# Mutations at the interface of a minibinder and dephospho-CoA kinase

The target is dephospho-CoA kinase from Kandleria, possibly a single domain of it: MTKVIGLTGGIATGKSTVSSYLKKKGYFIIDADMIAHDALMKGKKPYELVCAHFPTVVEEGEINRRALGKIVFHDQKEKDILESYVLPYVREEIEKEIEKHEEVILDVPLLFEKQYDILCDFIIVVSCSYEIQLKRLMERNQFSKEEAHARIMSQMSLAEKEKRADYIIHNDGNLEELYKQVDDVIREVKHAF

The starting design is a minibinder of 63 residues: MEKEEIIKLKALLLKELLEFNDGDIELYKEYEEFFKKNNFTLDELRSIFEILHTFFGPEDRDD

Modelled complex:
């Protein structure tokens, strides 16, 4: 049975820094967002379904994502149809990838929101203070404070994610402390199997 | 309180859709009218953000 360690966080908490560190340490990372993004590439089942239902968005055998957006962001029913093609495929591909390995890091930004927590034996949440989330979004995305707040509120609260986590890593700006926490948490997770 | 959060989330979503569509003002006006006419719940707006960032944004994540 594959050992599945979930990795998630909140907007601007620096989960990618933790994921990259674990990859350098030799862990196999399943990148759920990459699988989702690649689902619309030629040769994938969702590509075929999108081409059949949304033929006007296909240009020279490629899905024009801007054209697709024009349809699905103006019509909730069409958005639901797109999701019905893509989300089951993403789940199936994640499950297939898990089966190929003895141990994986399942990296899902929206792990709880999309109910991928049921695939995990242990869940790590990368957290930081709300003030740091604001600062990072204002600096990185050129957001006003109000826009950064709205972006944070576009996801399940970090407090709720922390309650559901088995382990919490705090990324409050010190990289050396971050890596130490990652090493300590991973050691504890591996002993808990 | 939820009404204020919905207003703020709609405004941010419209800004991001404008950027996604390379500043297309006519399309922005269509989205603005669409969001004005419809009573979205907070969860529905969150779902729209999710799709925009997952399937239509750059491969790099917002973390």
């Amino acid at each position: 049975m594959t050992k599945v360690i979930g990795l998630t966080g909140g907007i601007a908490t620096g989960k990618s820094t933790v994921s990259s560190y674990l990859k350098k340490k030799g862990y196999f990372i399943i990148d759920a967002d990459m699988i989702a993004h690649d689902a619309l590439m030629k040769g994938k089942k969702p590509y075929e379904l999108v081409c059949a239902h949304f033929p006007t968005v296909v240009e020279e055998g490629e899905i024009n994502r801007r054209a697709l957006g024009k349809i699905v962001f103006h019509d909730q029913k069409e958005k639901d149809i797109l999701e019905s093609y893509v989300l089951p495929y993403v789940r199936e591909e994640i499950e297939k990838e898990i089966e190929k390995h003895e141990e994986v890091i399942l990296d899902v930004p929206l792990l709880f929101e999309k109910q991928y927590d049921i695939l995990c034996d242990f869940i790590i949440v990368v957290s930081c203070s709300y003030e740091i989330q604001l600062k990072r979004l204002m600096e990185r995305n050129q957001f006003s404070k109000e826009e950064a707040h709205a972006r944070i509120m576009s996801q399940m609260s970090l407090a709720e994610k922390e309650k559901r986590a088995d382990y919490i890593i705090h990324n409050d700006g010190n990289l050396e402390e971050l890596y130490k926490q990652v090493d300590d948490v991973i050691r504890e997770v591996k002993h808990a199997f | 309180m939820e009404k204020e959060e919905i207003i703020k989330l709609k405004a941010l979503l419209l800004k991001e859709l404008l950027e996604f569509n390379d500043g297309d003002i006519e399309l922005y006006k269509e989205y603005e009218e669409f969001f004005k006419k419809n009573n979205f719940t907070l969860d529905e707006l969150r779902s729209i953000f999710e799709i925009l960032h997952t399937f239509f944004g750059p491969e790099d994540r917002d973390d």

The site has two helical flanks, one running from Arg65 to Val86 of the target and the other from Phe143 to Ser154. The binder's first and third helices reach both, its second lies against Lys70, Phe73 and His74, and its tail extends toward the target's Ser16 and His37. All structures and outcomes described here are computed predictions that have not been tested experimentally.

## K8F and E59T

With K8F and E59T, predicted binding is essentially unchanged. The binder's Lys8 only grazes the target's Ala150, whereas Phe8 packs against Glu146 and Glu147. Thr59 removes a negative charge near the target's Asp38 but loosens the packing on His37, and hydrogen bonds to His149 and Met153 disappear. Gains and losses may cancel, and the starting design stays.

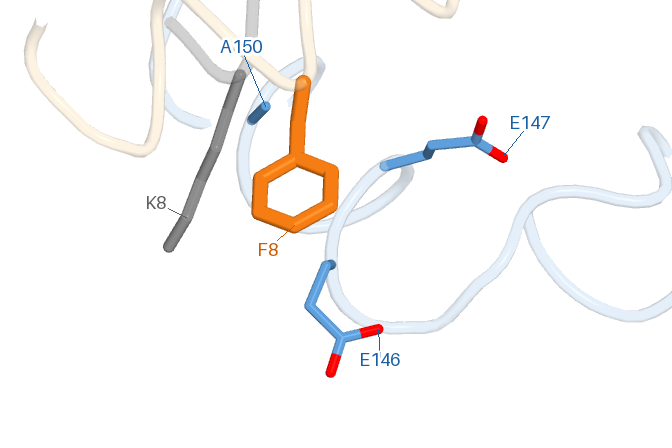
K8F near the target's Glu146, Glu147 and Ala150, with the old side chain gray, the new one orange and target residues blue. These views use one predicted model apiece and draw its polar contacts as dashes; the discussion ignores those that don't recur across predictions.

## I51Y

The modelled interface deteriorates with I51Y. In the third helix, Ile51 packs against the target's Phe73, Lys79 and Glu83. Tyr51 keeps Lys79 and reaches Leu82 but leaves the other two, suggesting that a rigid ring fits this space poorly.

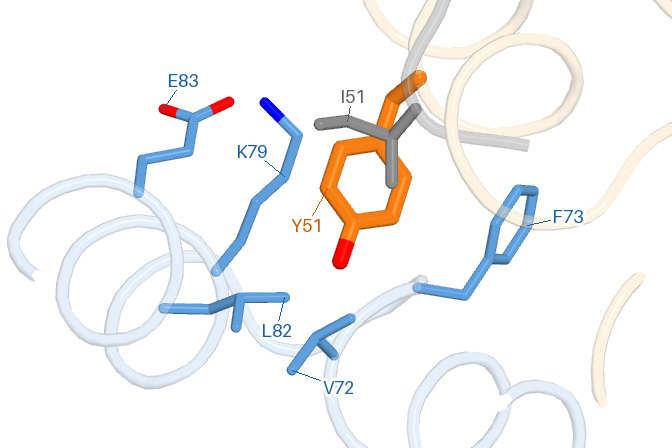
I51Y among the target's Phe73, Lys79, Leu82 and Glu83.

## I48T

I48T reduces predicted binding. One helical turn before position 51, Ile48 lies against the target's Phe73 and Lys79. The smaller, more polar threonine retains only Phe73, so the loss probably reflects reduced hydrophobic cover.

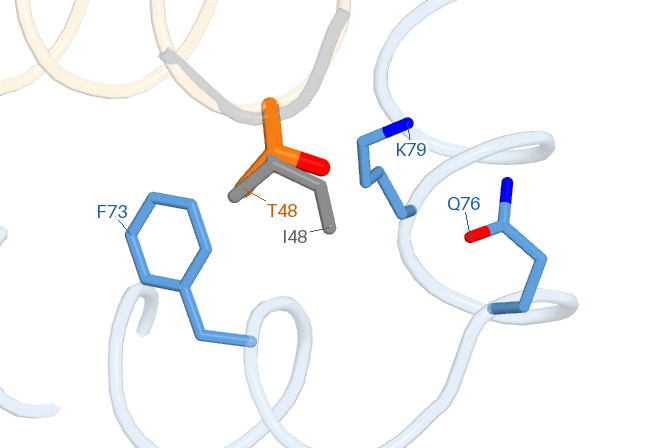
I48T beside the target's Phe73, Gln76 and Lys79.

## E30N and R46H

Combining E30N with R46H reduces predicted binding sharply. The model can no longer place the binder reliably. Previously, Arg46 hydrogen-bonded to the backbone of the target's Met153 and packed on Ser154, while Glu30 merely brushed His74. Either mutation could be responsible.

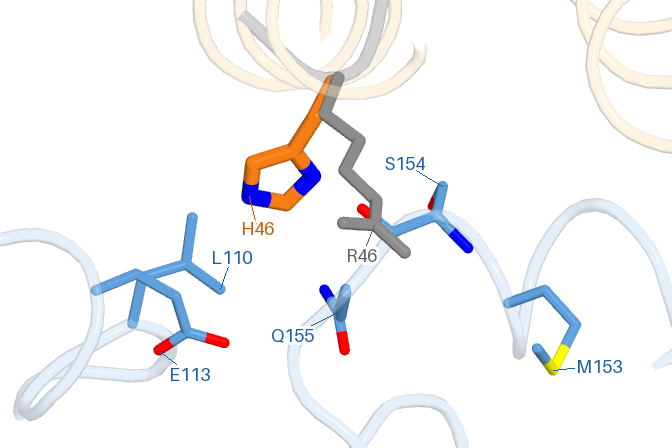
R46H near the target's Leu110, Met153 and Ser154.

## F55G

With F55G, the modelled interface deteriorates severely, and the binding position becomes uncertain. Phe55, late in the third helix, packs against the target's Ala36 and Val86, and its backbone hydrogen-bonds to Arg65. Glycine offers no side chain for packing and may also loosen the helix that presents this bond.

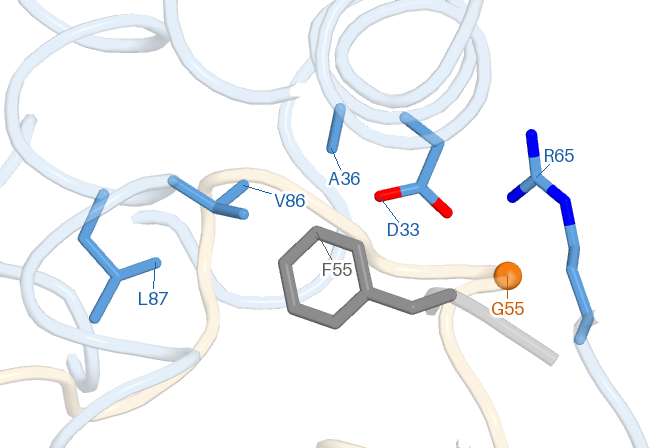
F55G laid onto the earlier design's pose, with the target's Ala36, Arg65 and Val86.

## E30L and R46E

Predicted binding is greatly reduced by E30L and R46E, again without a dependable placement. Glutamate cannot donate Arg46's hydrogen bond to the target backbone, and leucine removes a negative charge near the target's Lys70. As before, the two effects cannot be separated.

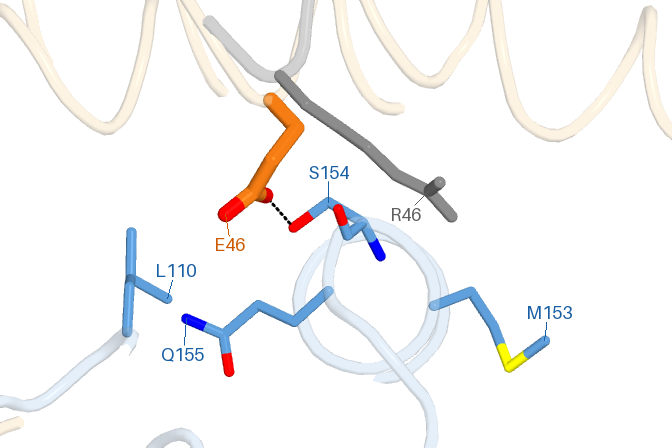
R46E near the target's Met153, Ser154 and Gln155.

## Y31D and F49A

The modelled interface deteriorates under Y31D and F49A. In the second helix, Asp31 trades tyrosine's packing on the target's Phe73 and His74 for a salt bridge to Lys70 and a hydrogen bond to His74. Ala49 scarcely reaches Ser154, which Phe49 covered. The new polar contacts apparently do not repay the combined loss of aromatic surface.

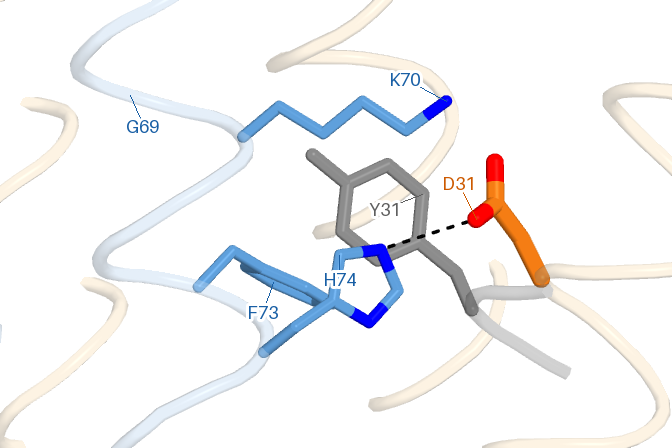
Y31D beside the target's Lys70, Phe73 and His74.

## E59L and D62N

E59L and D62N improve predicted binding, and this variant becomes the best design so far. Both neutralize acidic residues in the tail. Leu59 keeps the packing on the target's His37, adds Met34 and removes the like charge near Asp38. Asn62 gives up Ile11 and a salt bridge to Arg151, instead packing on Pro109 and Leu110 and bonding through its backbone to Gln155. Less repulsion and more packing plausibly help, though neither mutation is tested alone.

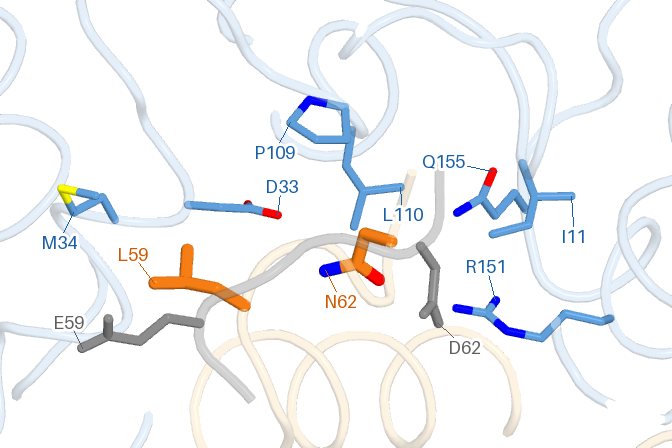
E59L and D62N near the target's Met34, Leu110, Arg151 and Gln155, with the old binder laid onto the new pose.

## F55V

The modelled interface improves with F55V, which is carried forward. Phe55 had been packing on the target's Ala36, Val86 and Leu87. Valine contacts Leu40 instead and preserves the backbone bond to Arg65, while the binder's Thr54 settles against Asp33. Taken with the glycine result, this suggests that the position needs a hydrophobic side chain but is better served by a compact one.

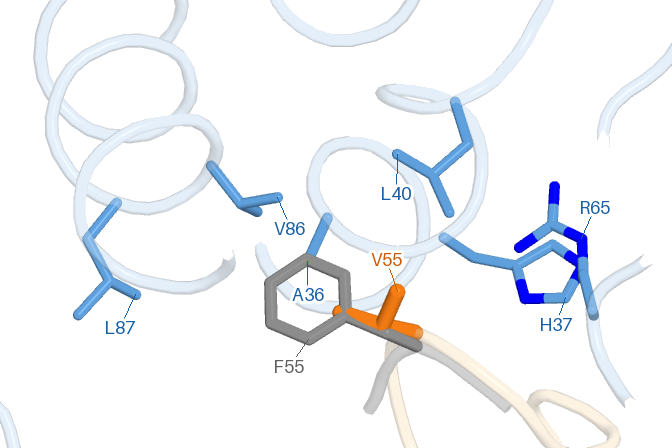
F55V among the target's Ala36, Leu40, Arg65 and Val86.

## F56L and R61L

Together, F56L and R61L leave predicted binding about the same and are not kept. Phe56 nestles among the target's Arg65, Leu68, Gly69, Val72, Phe73 and Leu82, of which leucine retains Leu68 and Phe73. Leu61 loses Arg61's backbone bond to Arg151. The binder's Val55 gains Val86, but the contacts do not fully explain this tolerance.

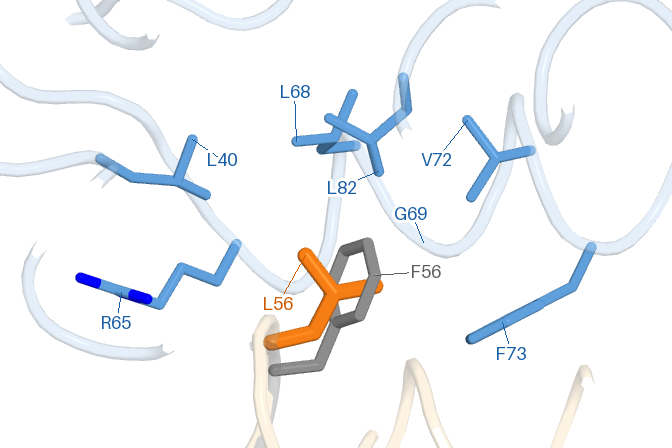
F56L among the target's Arg65, Leu68, Val72, Phe73 and Leu82.

## E16Y

Predicted binding is reduced with E16Y. In the first helix, Glu16 only skims the target's Phe143, whereas tyrosine packs on Arg151 and hydrogen-bonds to it. However, the binder's Leu12 loses Phe143 and Glu147, and Phe20 loses its backbone bond to Arg66. The ring may win its contacts at its neighbours' expense.

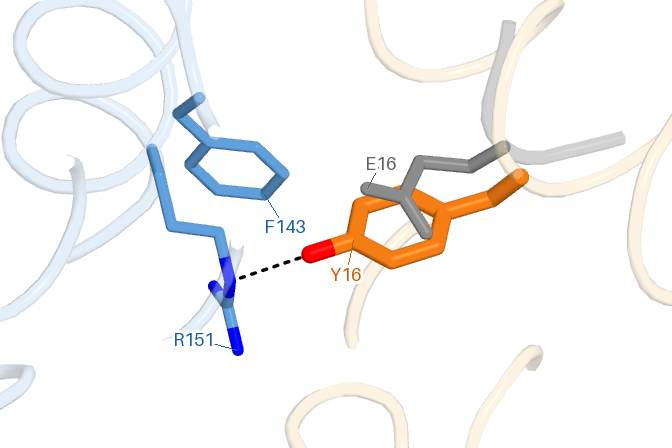
E16Y beside the target's Phe143 and Arg151.

## F20Y and F49Y

The modelled interface deteriorates markedly with F20Y and F49Y, each of which adds only a hydroxyl. Tyr20 preserves the contacts with the target's Arg66, and Tyr49 keeps Arg151 but loses Ser154. The binder's Ile51 also leaves Phe73, and Thr54 leaves Asp33. A hydroxyl may be awkward to accommodate, but these changes hardly account for so large an effect.

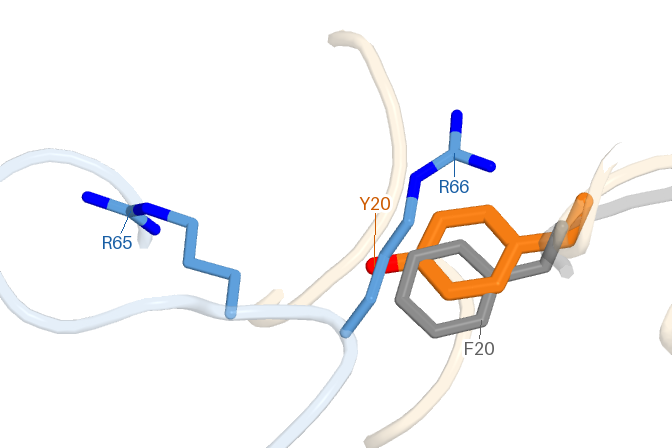
F20Y beside the target's Arg65 and Arg66.

## E16T and F40A

E16T and F40A bring a steep fall in predicted binding. No credible arrangement of the complex emerges, although Glu16 and the loop residue Phe40 had only marginal contact with the target, at Phe143 and Gln76 respectively. Phe40 may support the binder's own fold, but this variant cannot establish that.

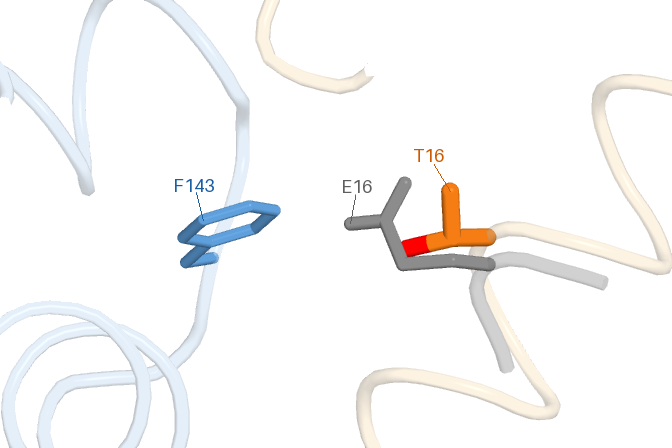
E16T near the target's Phe143.

## K15N and E30H

With K15N and E30H, predicted binding is reduced. Asn15 forfeits lysine's salt bridge and packing with the target's Glu147, while His30 gains hydrogen bonds to His74 and the Lys70 backbone. The binder shifts, taking its Leu9 off Ala150 and Ser154 and its Leu12 off Phe143. The first helix seems to lose more than the second gains.

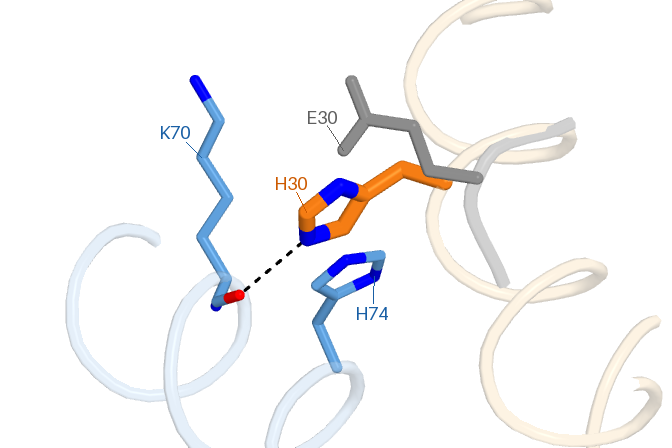
E30H beside the target's Lys70 and His74, with the old binder laid onto the new pose.

## L52Q

The modelled interface deteriorates with L52Q. Glutamine still packs on the target's Phe73, but a polar amide is probably a poorer partner for that ring than leucine. In the tail, Asp63 also loses its hydrogen bonds to the target's Ser16.

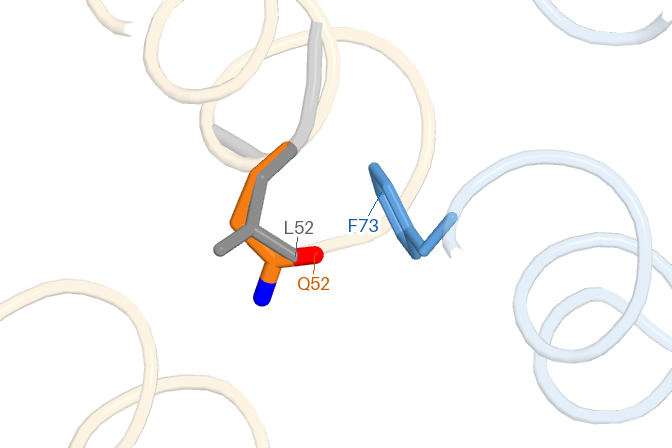
L52Q against the target's Phe73.

## L27V and I51M

Predicted binding is improved by L27V and I51M, giving a new best design so far. Met51 keeps isoleucine's contacts with the target's Phe73, Leu82 and Glu83 and recovers Lys79, which had slipped away with F55V. Its flexible chain may fit where tyrosine's ring did not. Val27 withdraws from the target's Lys70, which now forms a salt bridge with the binder's Glu30 and accepts a backbone hydrogen bond from Tyr31. Either mutation, or both, could supply the gain.

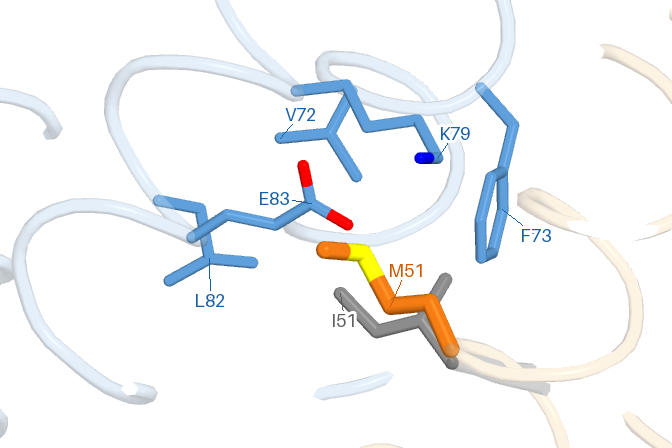
I51M among the target's Phe73, Lys79, Leu82 and Glu83.

## Y31F

Y31F reduces predicted binding. The ring still packs on the target's Phe73 and His74, and a backbone bond to His74 appears, but the hydrogen bonds to the backbone of Gly69 and Lys70 are gone. Since only the hydroxyl is removed, those bonds are the likely reason to prefer tyrosine.

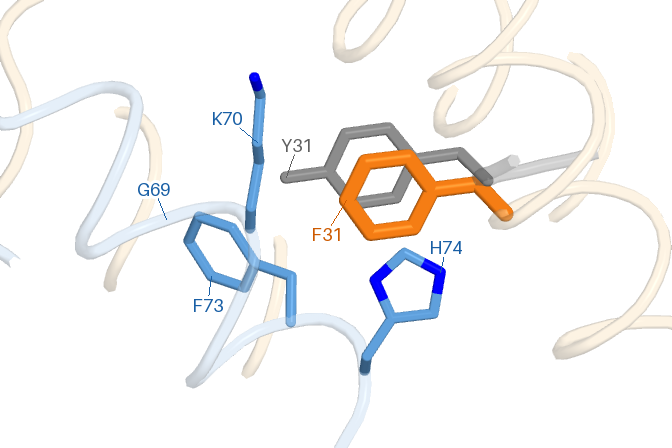
Y31F beside the target's Gly69, Lys70, Phe73 and His74.

## R46S

With R46S, the modelled interface is about as good as before, and the mutation is not adopted. Serine still packs on the target's Ser154 and hydrogen-bonds to its backbone, replacing arginine's bond to Met153. Arginine is therefore dispensable in this design. The earlier losses with histidine and glutamate may stem from those particular side chains or from the accompanying mutations at position 30.

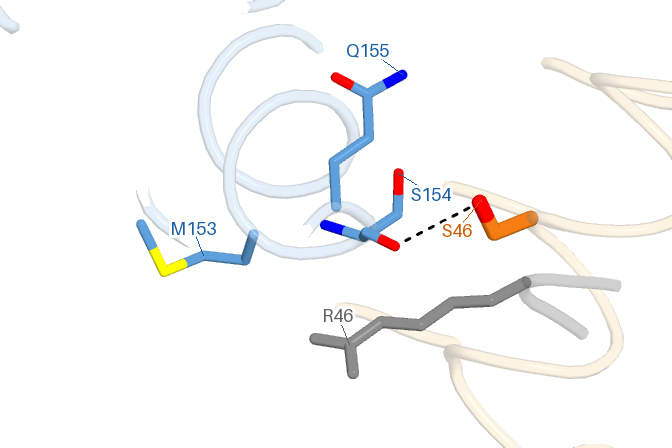
R46S beside the target's Met153, Ser154 and Gln155.

## The final design

The best design overall carries L27V, I51M, F55V, E59L and D62N. Its interface is modelled with confidence, and its predicted binding is far better than that of the starting design.

Its sequence is: MEKEEIIKLKALLLKELLEFNDGDIEVYKEYEEFFKKNNFTLDELRSIFEMLHTVFGPLDRND

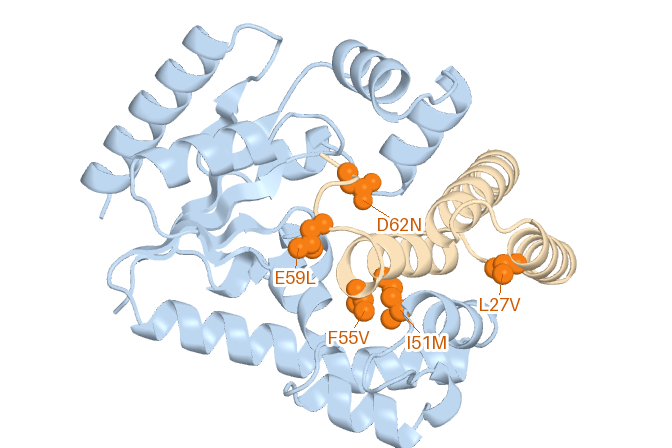
The final complex, with the target pale blue, the binder pale orange and side chains that differ from the start as orange spheres.

## What the target asks of a binder

The predictions favor hydrophobic cover around the target's Phe73, Lys79 and Leu82. The binder supplies it through Ile48, Leu52, a flexible Met51 and Phe56, although leucine at 56 is tolerated alongside R61L. Position 55 is best filled by a compact hydrophobic residue, and position 31 by tyrosine, which both packs and bonds to the target backbone.

On the opposite flank, the predictions favor preserving the packing of the binder's Leu9, Leu12 and Phe49 and the salt bridge from its Lys15 to the target's Glu147, though none is tested by a lone mutation. Position 46 accepts arginine or serine, each bonding to the target backbone. In the tail, the neutral pair Leu59 and Asn62 is preferred to the original acids.

The models disfavor polar replacements at binder positions 48 and 52, tyrosine at 16 or 51, glycine at 55 and loss of the hydroxyl at 31. Glu30, Phe40 and the phenylalanines at 20 and 49 warrant caution, because paired mutations involving them produce large predicted losses.